Changes to a nanobody designed against 8-oxo-dGTP diphosphatase

The target is 8-oxo-dGTP diphosphatase from a Gammaproteobacteria bacterium: MQVVAGILQDADARYLITDRANAKSMQDFWEFPGGKLMQGESTADALSRELNEELGIRITAFEHFFSLEHDYPDIRVAIEFFLVGEWQGKPSGVEGQSLQWVSVDDLGESKLLPADQPLVEALRRR

The starting binder is a nanobody (VHH): QVQLVESGGGLVQAGGSLRLSCAASGRTDSIIAMGWFRQAPGKEREFVAAIIWSSGSTYYADSVKGRFTISRDNAKNTVYLQMNSLKPEDTAVYYCAAEEGLGLALDEELFYDYWGQGTQVTVSS

The two are predicted to dock like this:
């Protein structure tokens, strides 16, 4: 299973996180916006599609920043995080989710998915 | 290299209460979350409850929310499932599970690394 996520940073060095109010599970958590790859979809195409669907933006520049992976007994999961350097449009909760811009110092106090904690440490060291 | 041992199962009348325990041993410092699943005869194993080790945040399946409480005792490396207002449909083998992975979906059995042997809970009408 492959997952992509976007890291958007505003002019005040804050990062965009979204709630999971409309998700199937883990509904009390916040996350970096993204989702699963579709069959035959590249990571770049998946990132562009997910951020358009969730935030209503068109990303125009991004680069790979961080990877997480784990081998469960019956499935391997990989998450690829991309720094999104440029986009068109104003991020909004297109699917009804809430958005929050959070400094790196406050990300540790956000109720992020457990998977995002190593990412927060990597962002802190940027 | 984590071992999980459930205890506390048994027979109880409808409306009664039961407390399950799951003791973790081995290399437990890598555990991100622990949870309970159950399997009734002829059914697929289903999610019951989970707790995130670092934050203490809890999750419940809709069918048990308000009746069941998951908790942990850090000193004993043990998770508990307090089951109140039990119904015959709660009859199942209850399994403790632990994960040291990513914590993406605590209600999905595919995302758990270690499993206990299970303990039988039977709720009579």
């Amino acid at each position: 299973m492959q997952v992509v996520a976007g890291i958007l940073q505003d002019a005040d060095a804050r990062y965009l996180i979204t709630d999971r109010a409309n998700a199937k599970s883990m509904q009390d958590f916040w996350e970096f916006p993204g989702g699963k790859l579709m069959q035959g979809e590249s990571t770049a195409d998946a990132l562009s599609r997910e951020l358009n669907e969730e935030l209503g933006i068109r990303i125009t520049a991004f680069e790979h920043f961080f990877s997480l992976e784990h081998d469960y007994p019956d499935i391997r999961v990989a998450i690829e995080f991309f720094l999104v350097g440029e986009w068109q449009g104003k991020p909004s909760g297109v699917e009804g989710q809430s958005l929050q811009w959070v400094s790196v110092d406050d990300l540790g106090e956000s109720k992020l998915l457990p998977a995002d904690q190593p990412l927060v440490e990597a962002l802190r060291r940027r | 290299q984590v071992q999980l041992v459930e205890s506390g199962g048994g027979l109880v009348q409808a409306g009664g209460s039961l407390r399950l325990s799951c003791a973790a041993s081995g290399r437990t410092d890598s555990i991100i979350a622990m949870g309970w699943f159950r399997q009734a005869p002829g059914k697929e194993r289903e999610f019951v409850a989970a707790i995130i080790w670092s934050s203490g945040s809890t999750y419940y399946a809709d069918s048990v929310k308000g009746r069941f409480t998951i908790s942990r005792d850090n000193a004993k490396n043990t998770v508990y499932l307090q089951m109140n207002s039990l119904k015959p449909e709660d009859t199942a083998v209850y399994y403790c599970a632990a994960e040291e992975g990513l914590g993406l979906a605590l209600d999905e059995e595919l995302f758990y690394d270690y499993w206990g042997q299970g303990t039988q809970v039977t709720v009579s009408s």

The site has a strand surface, where target M1, I75, V77 and I79 lie alongside H70 and Y72, a helical piece carrying P114 and A115, and a loop from S25 to F29. The binder's CDR3 covers the strands with L102, L104 and F111, while its E99 and D113 hydrogen-bond to target Y72 and H70, respectively. From CDR2, I52 meets target F29 and P114, and Y59 meets target M26 and F29. Numbering is sequential along each chain and follows no antibody scheme. All structures and binding effects here are computed, and none has been measured.

With G103I/D113A, both in CDR3, the binder is predicted to end up binding far worse than its parent, the starting design. Isoleucine rests against target M26 and P114, which the glycine only grazed. Alanine touches target P73 but gives up the aspartate's hydrogen bond to H70 and its packing against H70 and Y72. Binder L102 also leaves target V77 and I79. Losing a polar anchor is a plausible cost, but the two changes cannot be separated here.

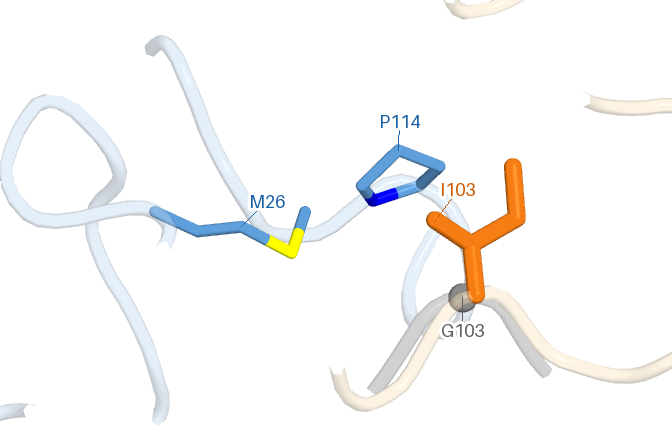
G103I beside target M26 and P114, with the old side chain in gray, the new one in orange and target residues in blue. Throughout, dashed lines are the polar contacts of just the one model drawn; the description keeps to bonds found in a majority of the models.

Relative to the parent, G103L alone seems to leave predicted complex formation about the same. Leucine reaches target M26 and P114, and binder Y59 gains a hydrogen bond to target D28. In exchange, binder L102 loses its backbone bond to target A115, and binder I52 and L104 come away from target P114 and I79, respectively. Gains and losses appear to cancel, and the change is not kept.

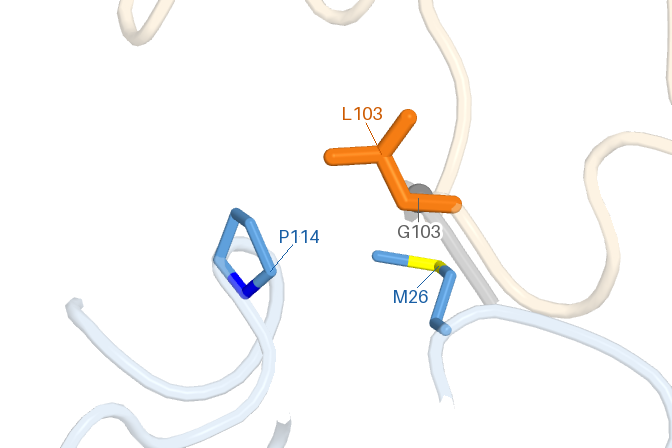
G103L with target M26 and P114.

Once G103Y is made, the modelled interaction is weakened. Tyrosine lies against target P114 without the M26 contact that leucine made, and the links from binder L102 to target A115 and from binder L104 to target I79 are again lost. The ring probably disturbs its neighbors much as leucine does while offering less in return.

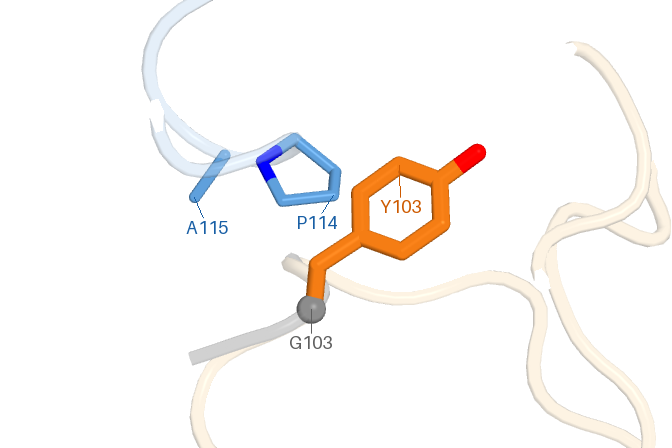
G103Y with target P114 and A115.

Of the parent and the CDR1 variant I32N, neither is predicted to be the better binder. The isoleucine only brushes target P114, and the asparagine finds no lasting partner. Added packing of binder E99 on target Y72 and binder D107 on target S25 makes no evident difference. The position looks peripheral, and the starting design remains the parent.

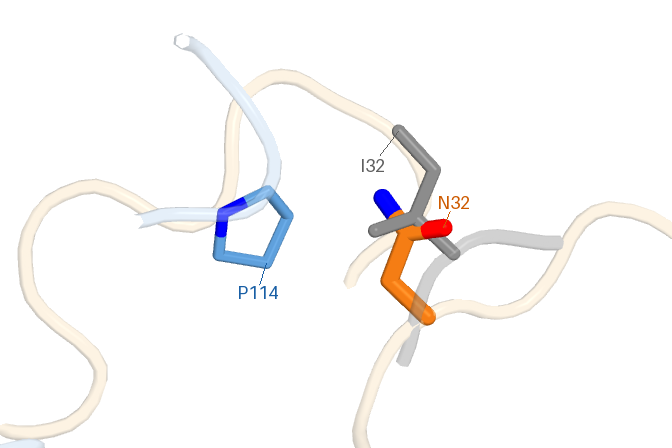
I32N with target P114.

G101P/F111W, in CDR3, yields a binder expected to grip the target far less firmly. In the parent, G101 skims target H70 and Y72, while F111 sits among target M1, Y72, I75 and V77. The variant cannot be placed reliably, so there are no new contacts to read. Proline may restrict the loop, or tryptophan may be too large for the patch.

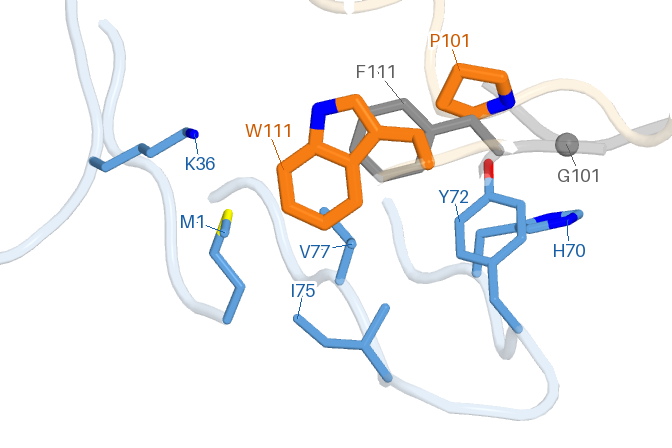
G101P/F111W with target M1, K36, H70, Y72, I75 and V77.

As for G103L/L104F, the binder ends up with better predicted binding, and this variant becomes the parent. Binder L103 lies on target P114. At position 104, where leucine touched target I79 and A115, phenylalanine spreads over M1, V3, V77 and I79. Binder L102 trades target I79 for L68, and CDR2 gives up some packing on target M26 and F29. Since G103L alone was neutral, the gain probably comes from the broad ring covering more of the hydrophobic strands, though it may need L103 beside it.

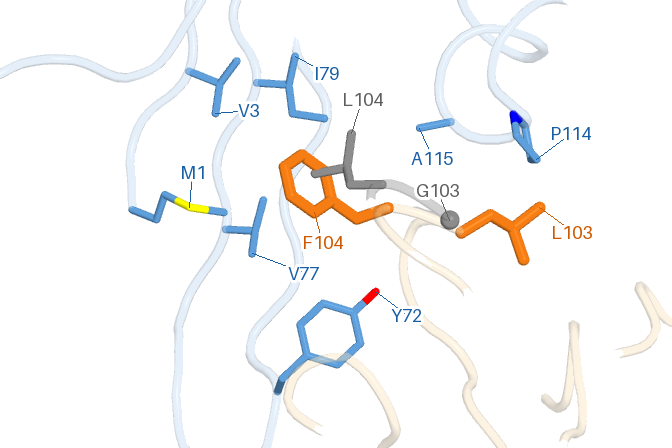
G103L/L104F with target M1, V3, Y72, V77, I79, P114 and A115.

Relative to this new parent, L102I is predicted to favor complex formation, and it is carried forward. Isoleucine keeps the leucine's contacts with target L68, E69, H70 and V77, along with the hydrogen bond from its backbone to target Y72, and it recovers I79. The two side chains are the same size, so the benefit is probably one of shape, with branching nearer the backbone suiting this surface.

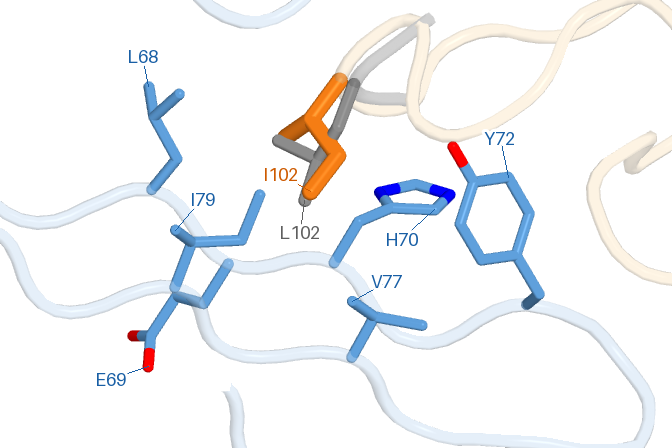
L102I with target L68, E69, H70, Y72, V77 and I79.

Once D107E is made in CDR3, the computed interaction is severely undermined. The aspartate has only a glancing contact with target S25, and the glutamate variant settles into no dependable arrangement on the target. The charge is unchanged, and the contacts do not explain why one extra methylene costs so much.

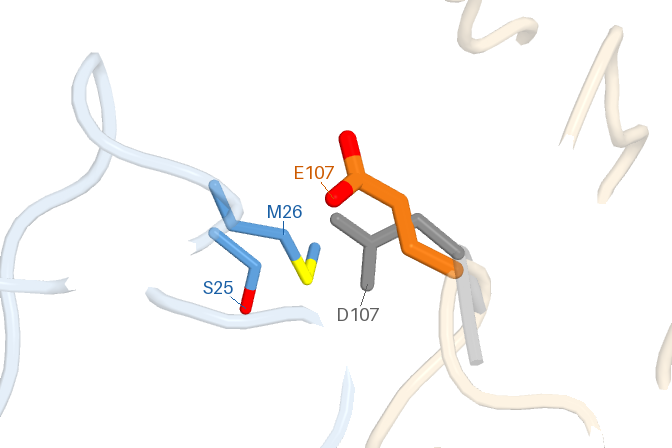
D107E overlaid on the parent's pose, with target S25 and M26.

Of the parent and the L106N variant, the better predicted binder is the parent, by a wide margin. Binder L106 scarcely reaches target P114, yet with asparagine there the complex cannot be modelled with confidence. So light a contact does not account for the loss. The leucine may help support the conformation of CDR3 in a way that a polar amide cannot.

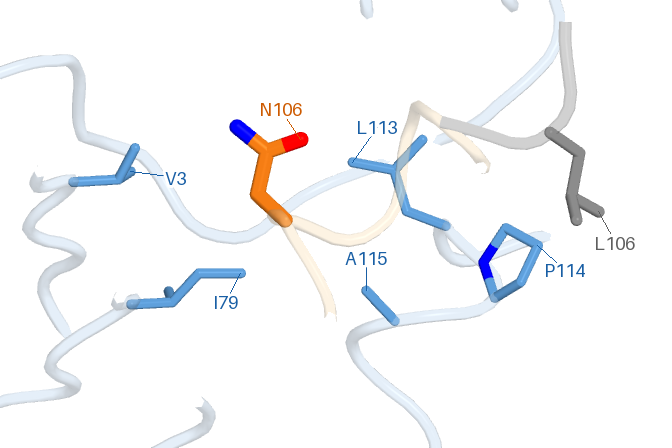
L106N overlaid on the parent's pose, with target V3, I79, L113, P114 and A115.

F111Y yields a binder predicted to hold the target far less firmly than the parent does. Phenylalanine nestles against target M1, Y72, I75 and V77, whereas tyrosine, in a shifted complex, lies against target A115 and hydrogen-bonds to its backbone. Binder I52 and Y59 both lose target P114, and binder I102 loses target H70. The hydroxyl is presumably hard to accommodate in the original, largely nonpolar patch, and the new bond does not make up for the move.

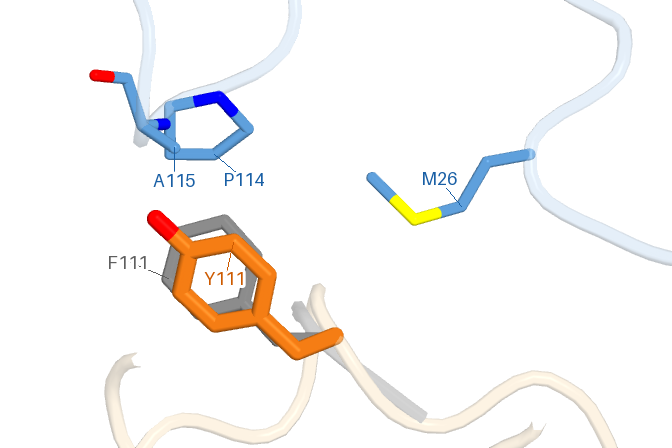
F111Y with target M26, P114 and A115, the parent overlaid on the variant's pose.

With G101Q/Y112V, the binder ends up far worse in predicted binding. Glutamine lies against target H70, and its backbone bonds to target Y72. Valine, like the tyrosine it replaces, hardly meets target Y72 and P73. The binder repositions, with its E99 losing the hydrogen bond to target Y72 and its I52 and Y59 leaving target P114. Either change could be responsible by altering the shape of CDR3.

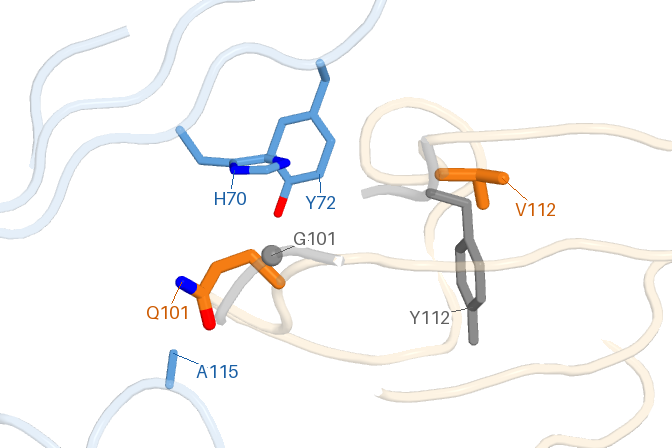
G101Q/Y112V with target H70, Y72 and A115, the parent overlaid on the variant's pose.

Relative to the parent, G101Y seems to strongly disfavor the modelled complex. Tyrosine packs against target H70, which glycine only skimmed, but the neighboring binder I102 loses target V77 and I79 and picks up A115. This single change suggests that position 101 needs glycine's small size or backbone freedom to seat the loop, which would also fit the proline and glutamine variants.

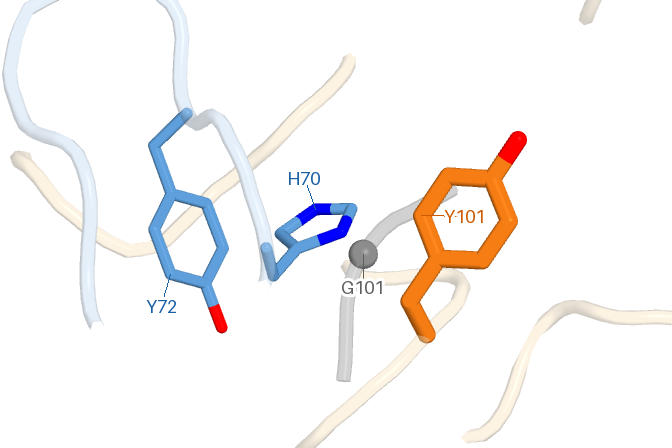
G101Y with target H70 and Y72.

Once A105L is made, the predicted interaction is strengthened, and the variant becomes the parent. Alanine had no consistent contact, whereas leucine reaches S25 and M26 in the target's loop. Nearby, binder D107 now rests on target S25 and bonds to the backbone of target M26, and binder E108 hydrogen-bonds to target S25. Binder F104 loses target V3 and binder F111 loses target M1, but engaging the loop apparently outweighs both.

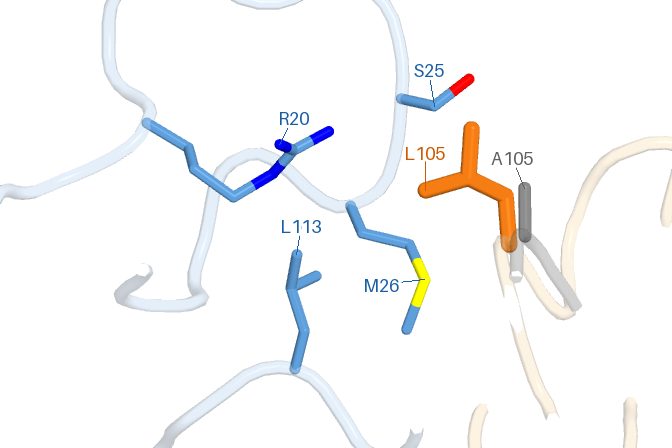
A105L with target R20, S25, M26 and L113.

Between this parent and the L110I/D113F variant, the prediction heavily favors the parent. Binder L110 sits at the fringe of target Y72, D74 and I75, while binder D113 bonds to target H70 and lies against both H70 and Y72. The variant has no trustworthy placement. Removing the aspartate again accompanies a large loss, but again a second change prevents a firm assignment.

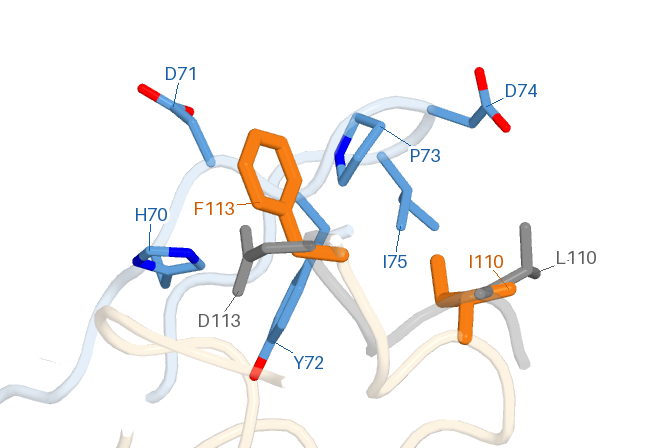
L110I/D113F overlaid on the parent's pose, with target H70, D71, Y72, P73, D74 and I75.

F111I yields a binder expected to grip far less firmly than the parent. Of the phenylalanine's partners, target Y72, I75 and V77, isoleucine keeps only Y72, and binder L105 also slips off target S25. Hydrophobicity alone seems insufficient here. Together with F111Y, this points to a need for the reach of a ring without a polar tip.

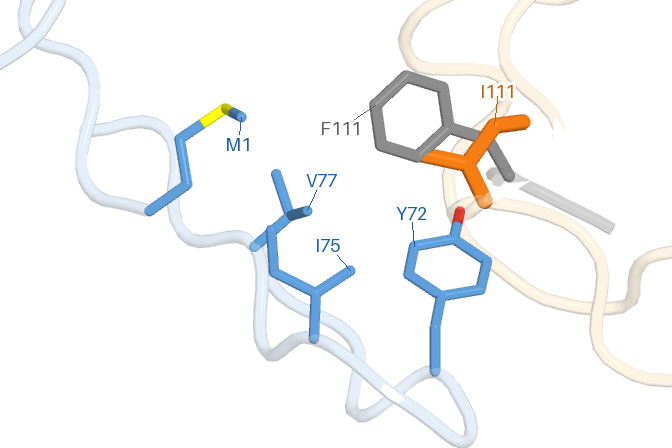
F111I with target M1, Y72, I75 and V77.

The best design overall carries L102I/G103L/L104F/A105L and is predicted to bind far better than the start, with a confidently modelled interface: QVQLVESGGGLVQAGGSLRLSCAASGRTDSIIAMGWFRQAPGKEREFVAAIIWSSGSTYYADSVKGRFTISRDNAKNTVYLQMNSLKPEDTAVYYCAAEEGILFLLDEELFYDYWGQGTQVTVSS

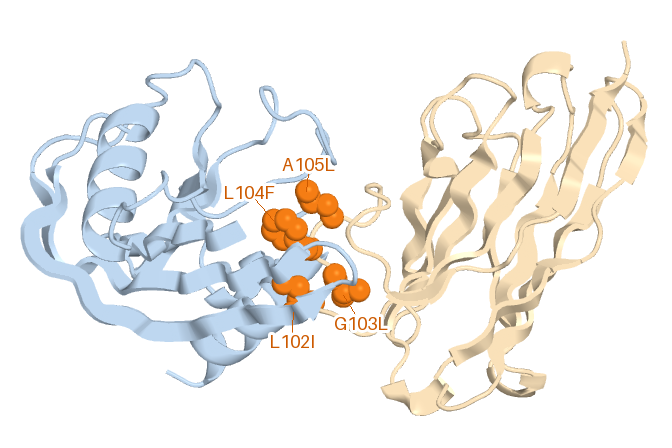
The final complex, with the target in pale blue, the binder in pale orange and the side chains that differ from the start as orange spheres.

The predictions favor a binder that lays a hydrophobic stretch of CDR3 across all three parts of the site. On the strands, they favor a beta-branched isoleucine at binder position 102, against target L68, H70, V77 and I79, a phenylalanine at 104 over target M1, V77 and I79, and another at 111 against target Y72, I75 and V77. Leucine at 103 is tolerated on target P114, and leucine at 105 extends the interface to target S25 and M26.

Polar contacts surround this core. Binder E99 and D113 bond to target Y72 and H70, binder D107 and E108 bond to the target's loop, and framework K65 forms a salt bridge with target D28, although none of these bonds is tested in isolation.

The predictions also favor keeping binder G101, L106 and D107, which are sensitive to change even when they hardly touch the target, and probably D113. They argue against tyrosine at 103, against tyrosine or isoleucine at 111, and against added bulk that gains a local contact while pulling residue 102 off target V77 and I79.